The target was shikimate kinase from a Rhizobiaceae bacterium, an enzyme of aromatic amino acid biosynthesis.

Target sequence: MTTSDTTVTGAAAQLRELLGSRVIVFVGLMGAGKTAIGRRVATVTGLPFADSDQEIEKASRMSVAELFDAYGETEFRSLEQRVISRLLQERPGVISTGGGAFMNGDTRAAILEAGVSVWLKADIDTLMTRVMKKQTRPLLKTGNPREIMENLMKARYPVYATANVTVNTRDDRREVIADEVMAALVAHLSEKNA

Starting nanobody: QVQLVESGGGLVQAGGSLRLSCAASGFDFSVWRMEWYRQAPGKEREGVAFITSSGHGTRYADSVKGRFTISRDNAKNTVYLQMNSLKPEDTAVYYCNVKLLWFYDDYVGYWGQGTQVTVSA

Computed backbone of the complex, before any changes:
Amino acid sequence: MTTSDTTVTGAAAQLRELLGSRVIVFVGLMGAGKTAIGRRVATVTGLPFADSDQEIEKASRMSVAELFDAYGETEFRSLEQRVISRLLQERPGVISTGGGAFMNGDTRAAILEAGVSVWLKADIDTLMTRVMKKQTRPLLKTGNPREIMENLMKARYPVYATANVTVNTRDDRREVIADEVMAALVAHLSEKNA
Amino acid sequence: QVQLVESGGGLVQAGGSLRLSCAASGFDFSVWRMEWYRQAPGKEREGVAFITSSGHGTRYADSVKGRFTISRDNAKNTVYLQMNSLKPEDTAVYYCNVKLLWFYDDYVGYWGQGTQVTVSA
């Protein structure tokens, strides 16, 4: 029996103890809820939270779109890798990453070495619903958004699948999904520490 | 449907010039950087030049600096590569490329079919 809301020995305390000095790292497509779920997990566990894209924008004083236009994908991914490497040194903690971060081999290797990665896997309907609510309106005028999402899923899901833990997200409360993430992390870390 | 169609390739003598064009459709061309790449037989695809969305920022691979000029016409949804002082080592299939920001930092890359440039000695 555990009580995570009112005692030191709750489920969140169990995760913190098993986690050690590692960083929980959320990966997956934008729209999967990485920042929302990651922030909830960080709150419940008392861990610091960072969003890698916000940290990139803070460090550069440029938006991601401005960085990409001015410098291109290669330089953006290099900056992203350096920012994520810095965040991984701020242990323990929770990081949400941009959808493309885990695709970079050096970034992925650093995440897998220093962190415990969580893929928030969503089906296309969930992703599309959330994308349509966000300020992604420039892309809504570009081609077929659903087809673009399908192509991203085909290209990226095999790589995201190499994350330590996979949690299926859906149209449910973030508290429910966060609880599932913590349970999956506890299960994963108990297996490795046994 | 995003489409990139390259044209203007061909056979040219060393020292000659060619102008490549890439006609773009299916996206808002004016807000995205455009890039030219090339791939010689047996080699990996390499970047040649890029141009920012406004057209004011350009960058070139060292091997083509001073000889190639990238430009764009946002009214015609077209990016160009003017290639002067061509050398046999410029022989390759030339591709244009765009990476569209789908979400905050999620990019989807699109390639044209390419146009062959052959430079004879």

The site combined an acidic helical face (D53, E57, D69, E73, E80), hydrophobic patches around F68 and L139, a G98–G100 loop, and the arginines R77, R137 and R156. The nanobody reached it mainly through CDR3. Numbering ran sequentially along each chain, without an antibody scheme. All structures and outcomes here are a model's predictions, plausible but untested by experiment. Each candidate was made by mutating the best nanobody so far, called the parent.

Candidate 1, S53D with Y107R, scored far below the starting design. Binder S53 in CDR2 had hydrogen-bonded to target D69, while Y107 in CDR3 had rested on target F68. The mutant could not be placed reliably, so repulsion between the new aspartate and D69 was only a possible cause.

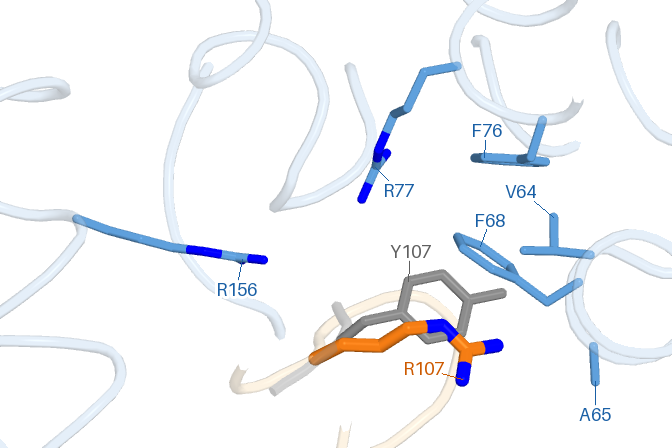
Y107R, with the old side chain gray, the new one orange, and target residues including F68, R77 and R156 blue. The close-ups each come from a single predicted structure, whose polar contacts are dashed; the text goes by what most predictions agree on, which may be fewer bonds.

F50Y, D106P and Y107P put candidate 2 far below the parent, with no dependable pose. Binder F50 had only grazed target A70, but D106 had formed a salt bridge with target R156 and hydrogen bonds to the target backbone at M30, G99 and G100. Consecutive prolines removed that carboxylate and may have distorted CDR3.

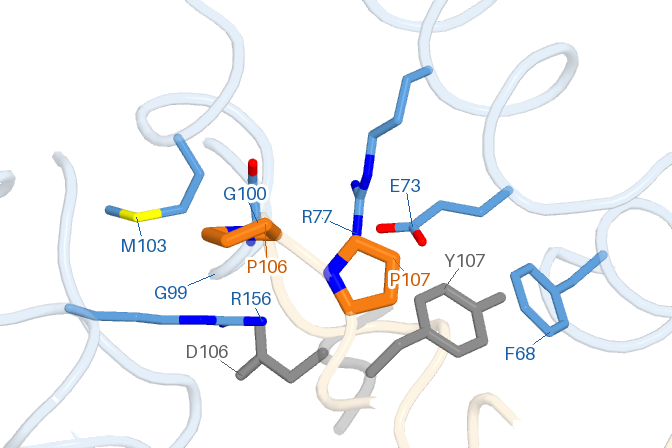
D106P and Y107P laid onto the parent's pose, near target F68, G99, G100 and R156.

Candidate 3 carried T52Y and Y104R and scored far below the parent. Binder T52 had leaned on target D69, and Y104 had hydrogen-bonded to target E57. Without a trustworthy structure, neither mutation could be singled out.

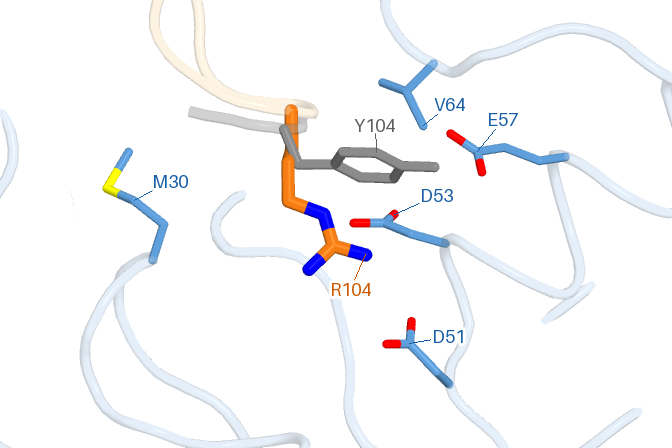
Y104R beside target D51, D53, E57 and V64.

With W102I, F103D and Y104R, candidate 4 scored above the parent and replaced it. The smaller I102 sat against target M30 and L139, giving up the tryptophan's wider hydrophobic reach. D103 kept the phenylalanine's contact with target M30 and added a salt bridge to target R137, while R104 paired with target D51 and E57. Matching charges plausibly helped, though no mutation was isolated. The presence of R104 here also cast suspicion on T52Y in candidate 3.

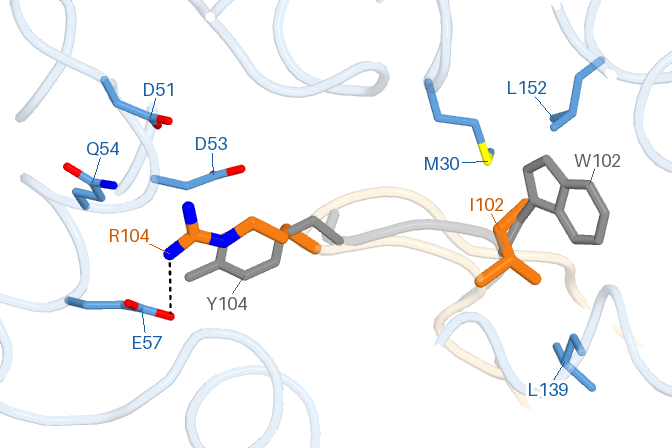
W102I and Y104R among target M30, D51, E57 and L139.

Candidate 5 (I102W, D103F, D106L) scored below its new parent. The replacements all found hydrophobic partners, but the salt bridges from binder D103 to target R137 and from binder D106 to target R156 disappeared, and the nanobody shifted. Nonpolar contact apparently did not make up for those pairs.

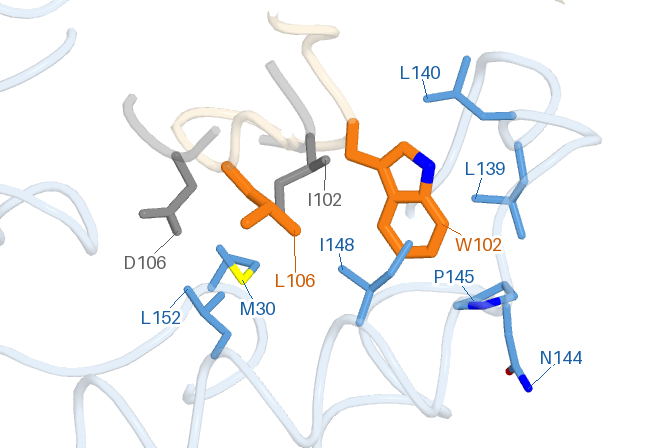
I102W and D106L with target M30, L140, I148 and L152.

S53R, I102V and D106Q left candidate 6 about level with the parent, which was kept. R53 formed a salt bridge with target D69, V102 retained the contacts with target M30 and L139, and Q106 held target R156 by a hydrogen bond in place of a salt bridge. Either each change was tolerated or gains offset losses.

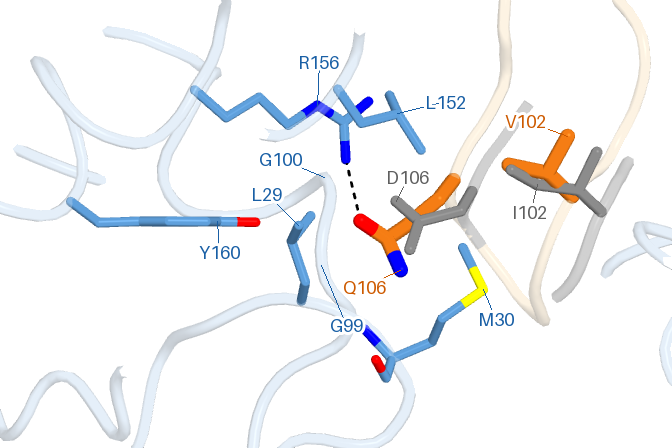
D106Q and I102V near target M30, G99, L152 and R156.

Candidate 7, F50I with Y107W, scored about the same as the parent and was not adopted. Y107 had engaged target E73, whereas W107 spread across target V64, F68, E73, F76 and R77. However, I50 made no lasting contact, and binder R59 lost its salt bridge to target E75, perhaps cancelling a benefit from the larger ring.

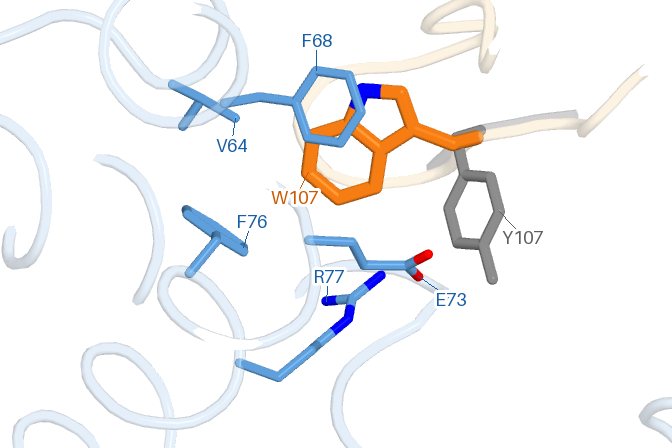
Y107W against target V64, F68, E73, F76 and R77.

Combining T52S and I102P dropped candidate 8 far below the parent. Lacking threonine's methyl group, S52 only brushed target D69. P102 still met target M30 and L139, but the pose moved, possibly through looser CDR2 packing or proline's constraint on CDR3.

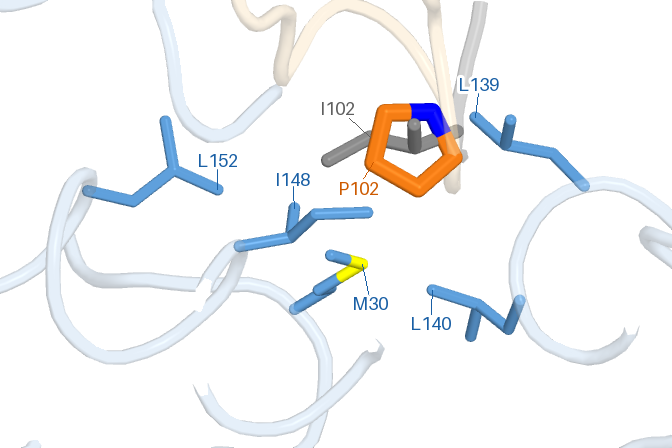
I102P with target M30, L139, L140, I148 and L152.

Candidate 9 introduced T52F and L100K and scored far below the parent, yielding no credible complex. An aromatic ring may have been too bulky beside target D69, and lysine put a charge where binder L100 had touched the hydrophobic target L139.

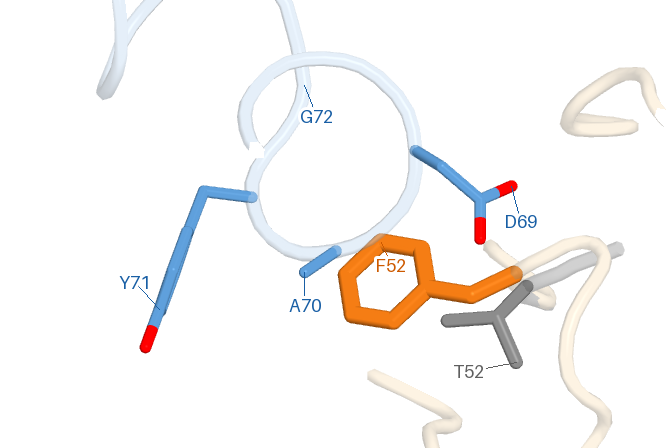
T52F laid onto the parent's pose, beside target D69, A70, Y71 and G72.

D105S and Y107W lifted candidate 10 above the parent, and both were carried forward. Binder D105 had paired with target R77 but lay close to the like charges of target D53 and E80. Neutral S105 hydrogen-bonded to that D53 and kept the backbone bond to R77, while W107 again covered the target patch around F68 and F76. Since Y107W had brought no net gain in candidate 7, relief of repulsion seemed a likely contributor, although F50I clouded that comparison.

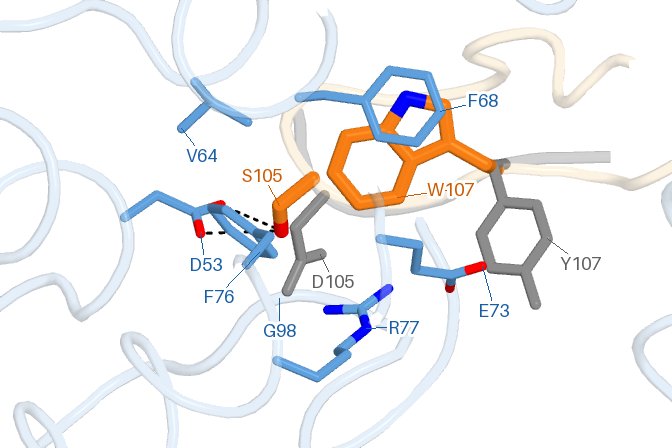
D105S and Y107W among target D53, F68, F76 and R77.

Candidate 11, with I102W, S105D and W107Y, scored below the parent. W102 touched more of the target's hydrophobic patch but lost the isoleucine's backbone hydrogen bond with target L139. D105 brought negative charge back beside target D53 and E80, and Y107 scarcely reached the target. Any of these could have contributed.

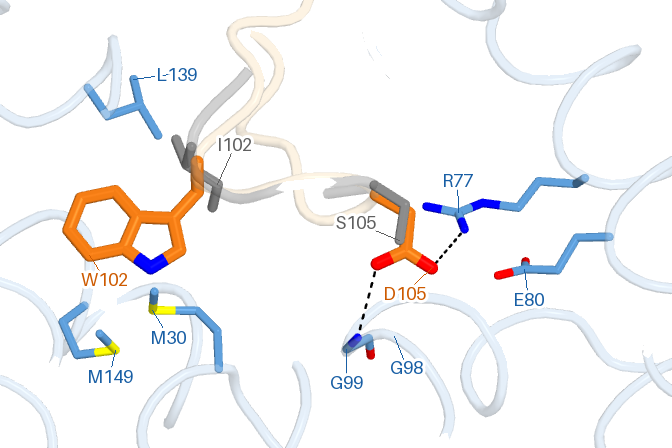
S105D and I102W near target M30, R77, E80 and L139.

Candidate 12 paired S53N with L101A, scored far above the parent, and became the new one. N53 kept the backbone hydrogen bond to target D69, with packing replacing serine's side-chain bond. L101 had lain against target P138, whereas A101 merely skimmed target L139. These local changes did not explain so large a gain. The loops may have settled better overall: binder W32 now met target F68, binder K99 paired with target E73, and binder L100 touched target L139, although binder R104 lost its bridge to target D51.

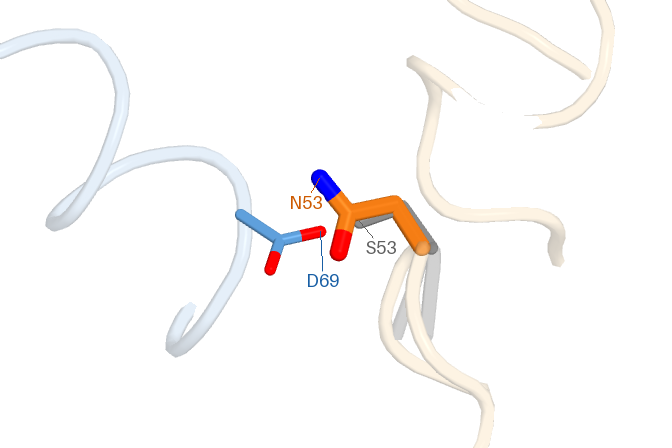
S53N beside target D69.

N53D and S105A sent candidate 13 far below the parent. The new aspartate preserved the backbone bond to target D69 but set two negative charges together. A105 contacted target V64 and F76 yet lacked the hydroxyl that had bonded to target D53. Both changes looked unfavorable, and the bridge from binder K99 to target E73 also vanished.

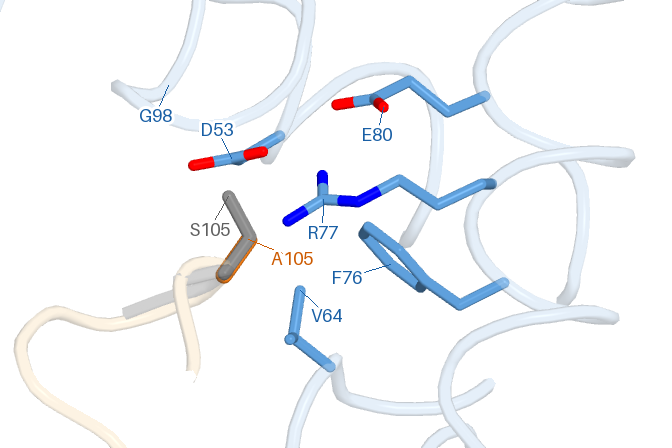
S105A with target D53, V64, F76 and R77.

For candidate 14, I102Y and W107V gave a score far below the parent's, and the binding mode was uncertain. I102 had nestled among target M30, L139, L140 and L152, where a polar hydroxyl might have fitted poorly. Valine was probably too small to span the surface W107 had covered.

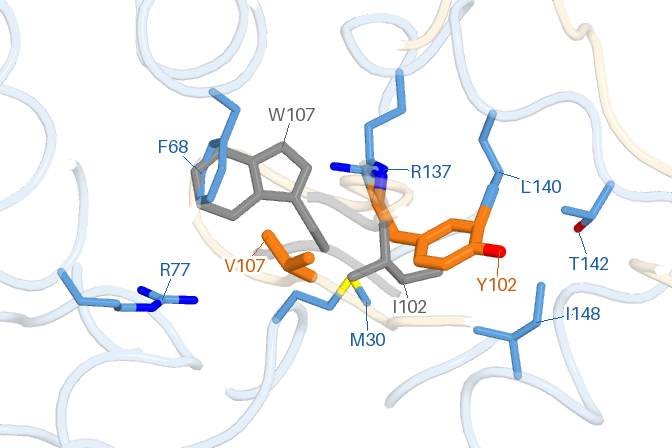
I102Y and W107V near target M30, F68, R77 and L140.

Candidate 15 (R104G, D106S, Y110Q) scored far below the parent. G104 gave up the salt bridge to target E57, S106 reduced the pairing with target R156 to a hydrogen bond, and Q110 hardly reached target L139, where the tyrosine had packed. The losses probably added up.

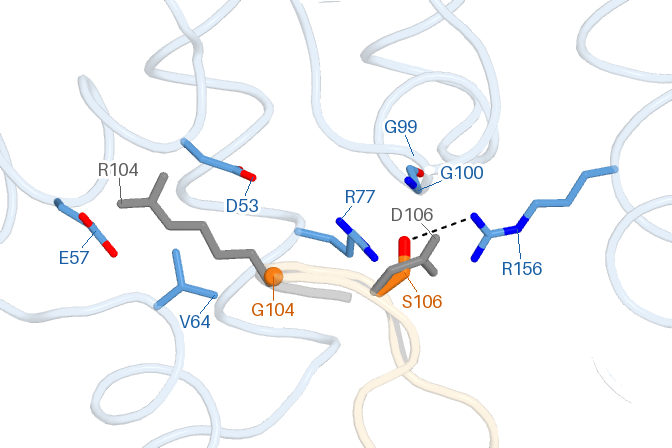
D106S and R104G with target E57, V64, G99 and R156.

With S105D and W107I, candidate 16 came in far below the parent. D105 regained its salt bridge to target R77, but again sat near target D53 and E80. I107 kept contact with target F68 and E73 while losing V64, F76 and R77, and binder W32, R33 and K99 stopped packing against that F68. New salt bridges from binder R104 apparently could not compensate.

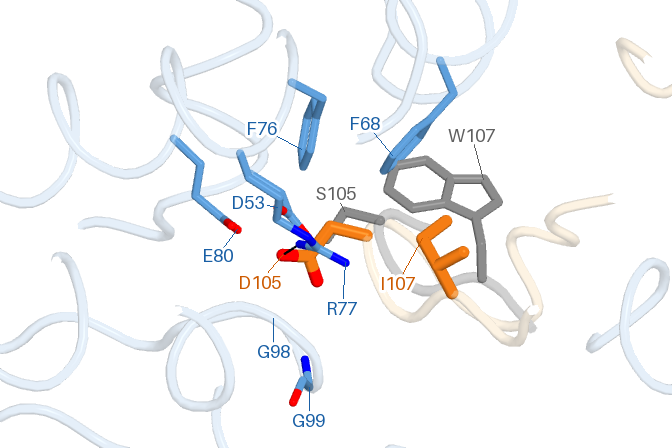
S105D and W107I among target D53, F68, R77 and E80.

Candidate 17, R104Q with D106V, scored far below the parent. Q104 kept its packing but held target E57 by only a hydrogen bond, while V106 lost both the bridge to target R156 and the bond to the target G100 backbone. Binder W32 also left target F68, and binder K99 lost its bridge to target E73. Packing seemed a poor substitute for paired charges here.

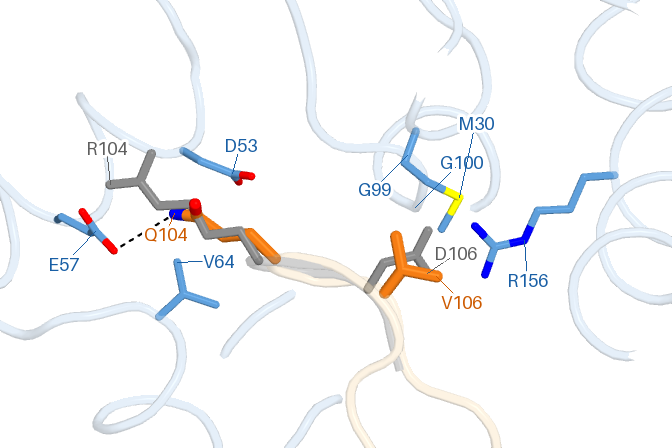
D106V and R104Q near target E57, G99, G100 and R156.

The best design was candidate 12, which scored far above the start and had a confidently predicted interface. It carried S53N, L101A, W102I, F103D, Y104R, D105S and Y107W.

Final sequence: QVQLVESGGGLVQAGGSLRLSCAASGFDFSVWRMEWYRQAPGKEREGVAFITNSGHGTRYADSVKGRFTISRDNAKNTVYLQMNSLKPEDTAVYYCNVKLAIDRSDWVGYWGQGTQVTVSA

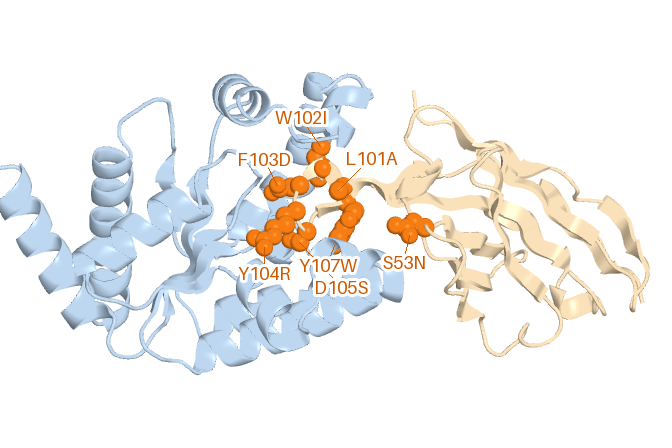
The final complex, with the target pale blue, the binder pale orange, and side chains that differ from the start as orange spheres.

Because mutations always came in groups, the preferences at single positions remained inferences. The predictions favored a CDR3 that matched the target's charges locally: binder D103 facing target R137, R104 facing target E57, K99 facing target E73, and D106 facing target R156, where glutamine also appeared tolerable. At binder position 105 they favored a small, neutral hydrogen-bond donor, probably because target acids flanked the nearby arginine. The preferred hydrophobic residues were a medium aliphatic at 102 against target M30 and L139 and a broad tryptophan at 107 over target F68 and F76, with a small alanine at 101. Around target D69, they favored keeping binder R33 and T52 alongside a neutral asparagine at 53. The lower-scoring combinations argued against acids at binder 53 or 105, aromatics at 52, prolines in CDR3, nonpolar residues at 106, smaller side chains at 107, and removing the charge at 104.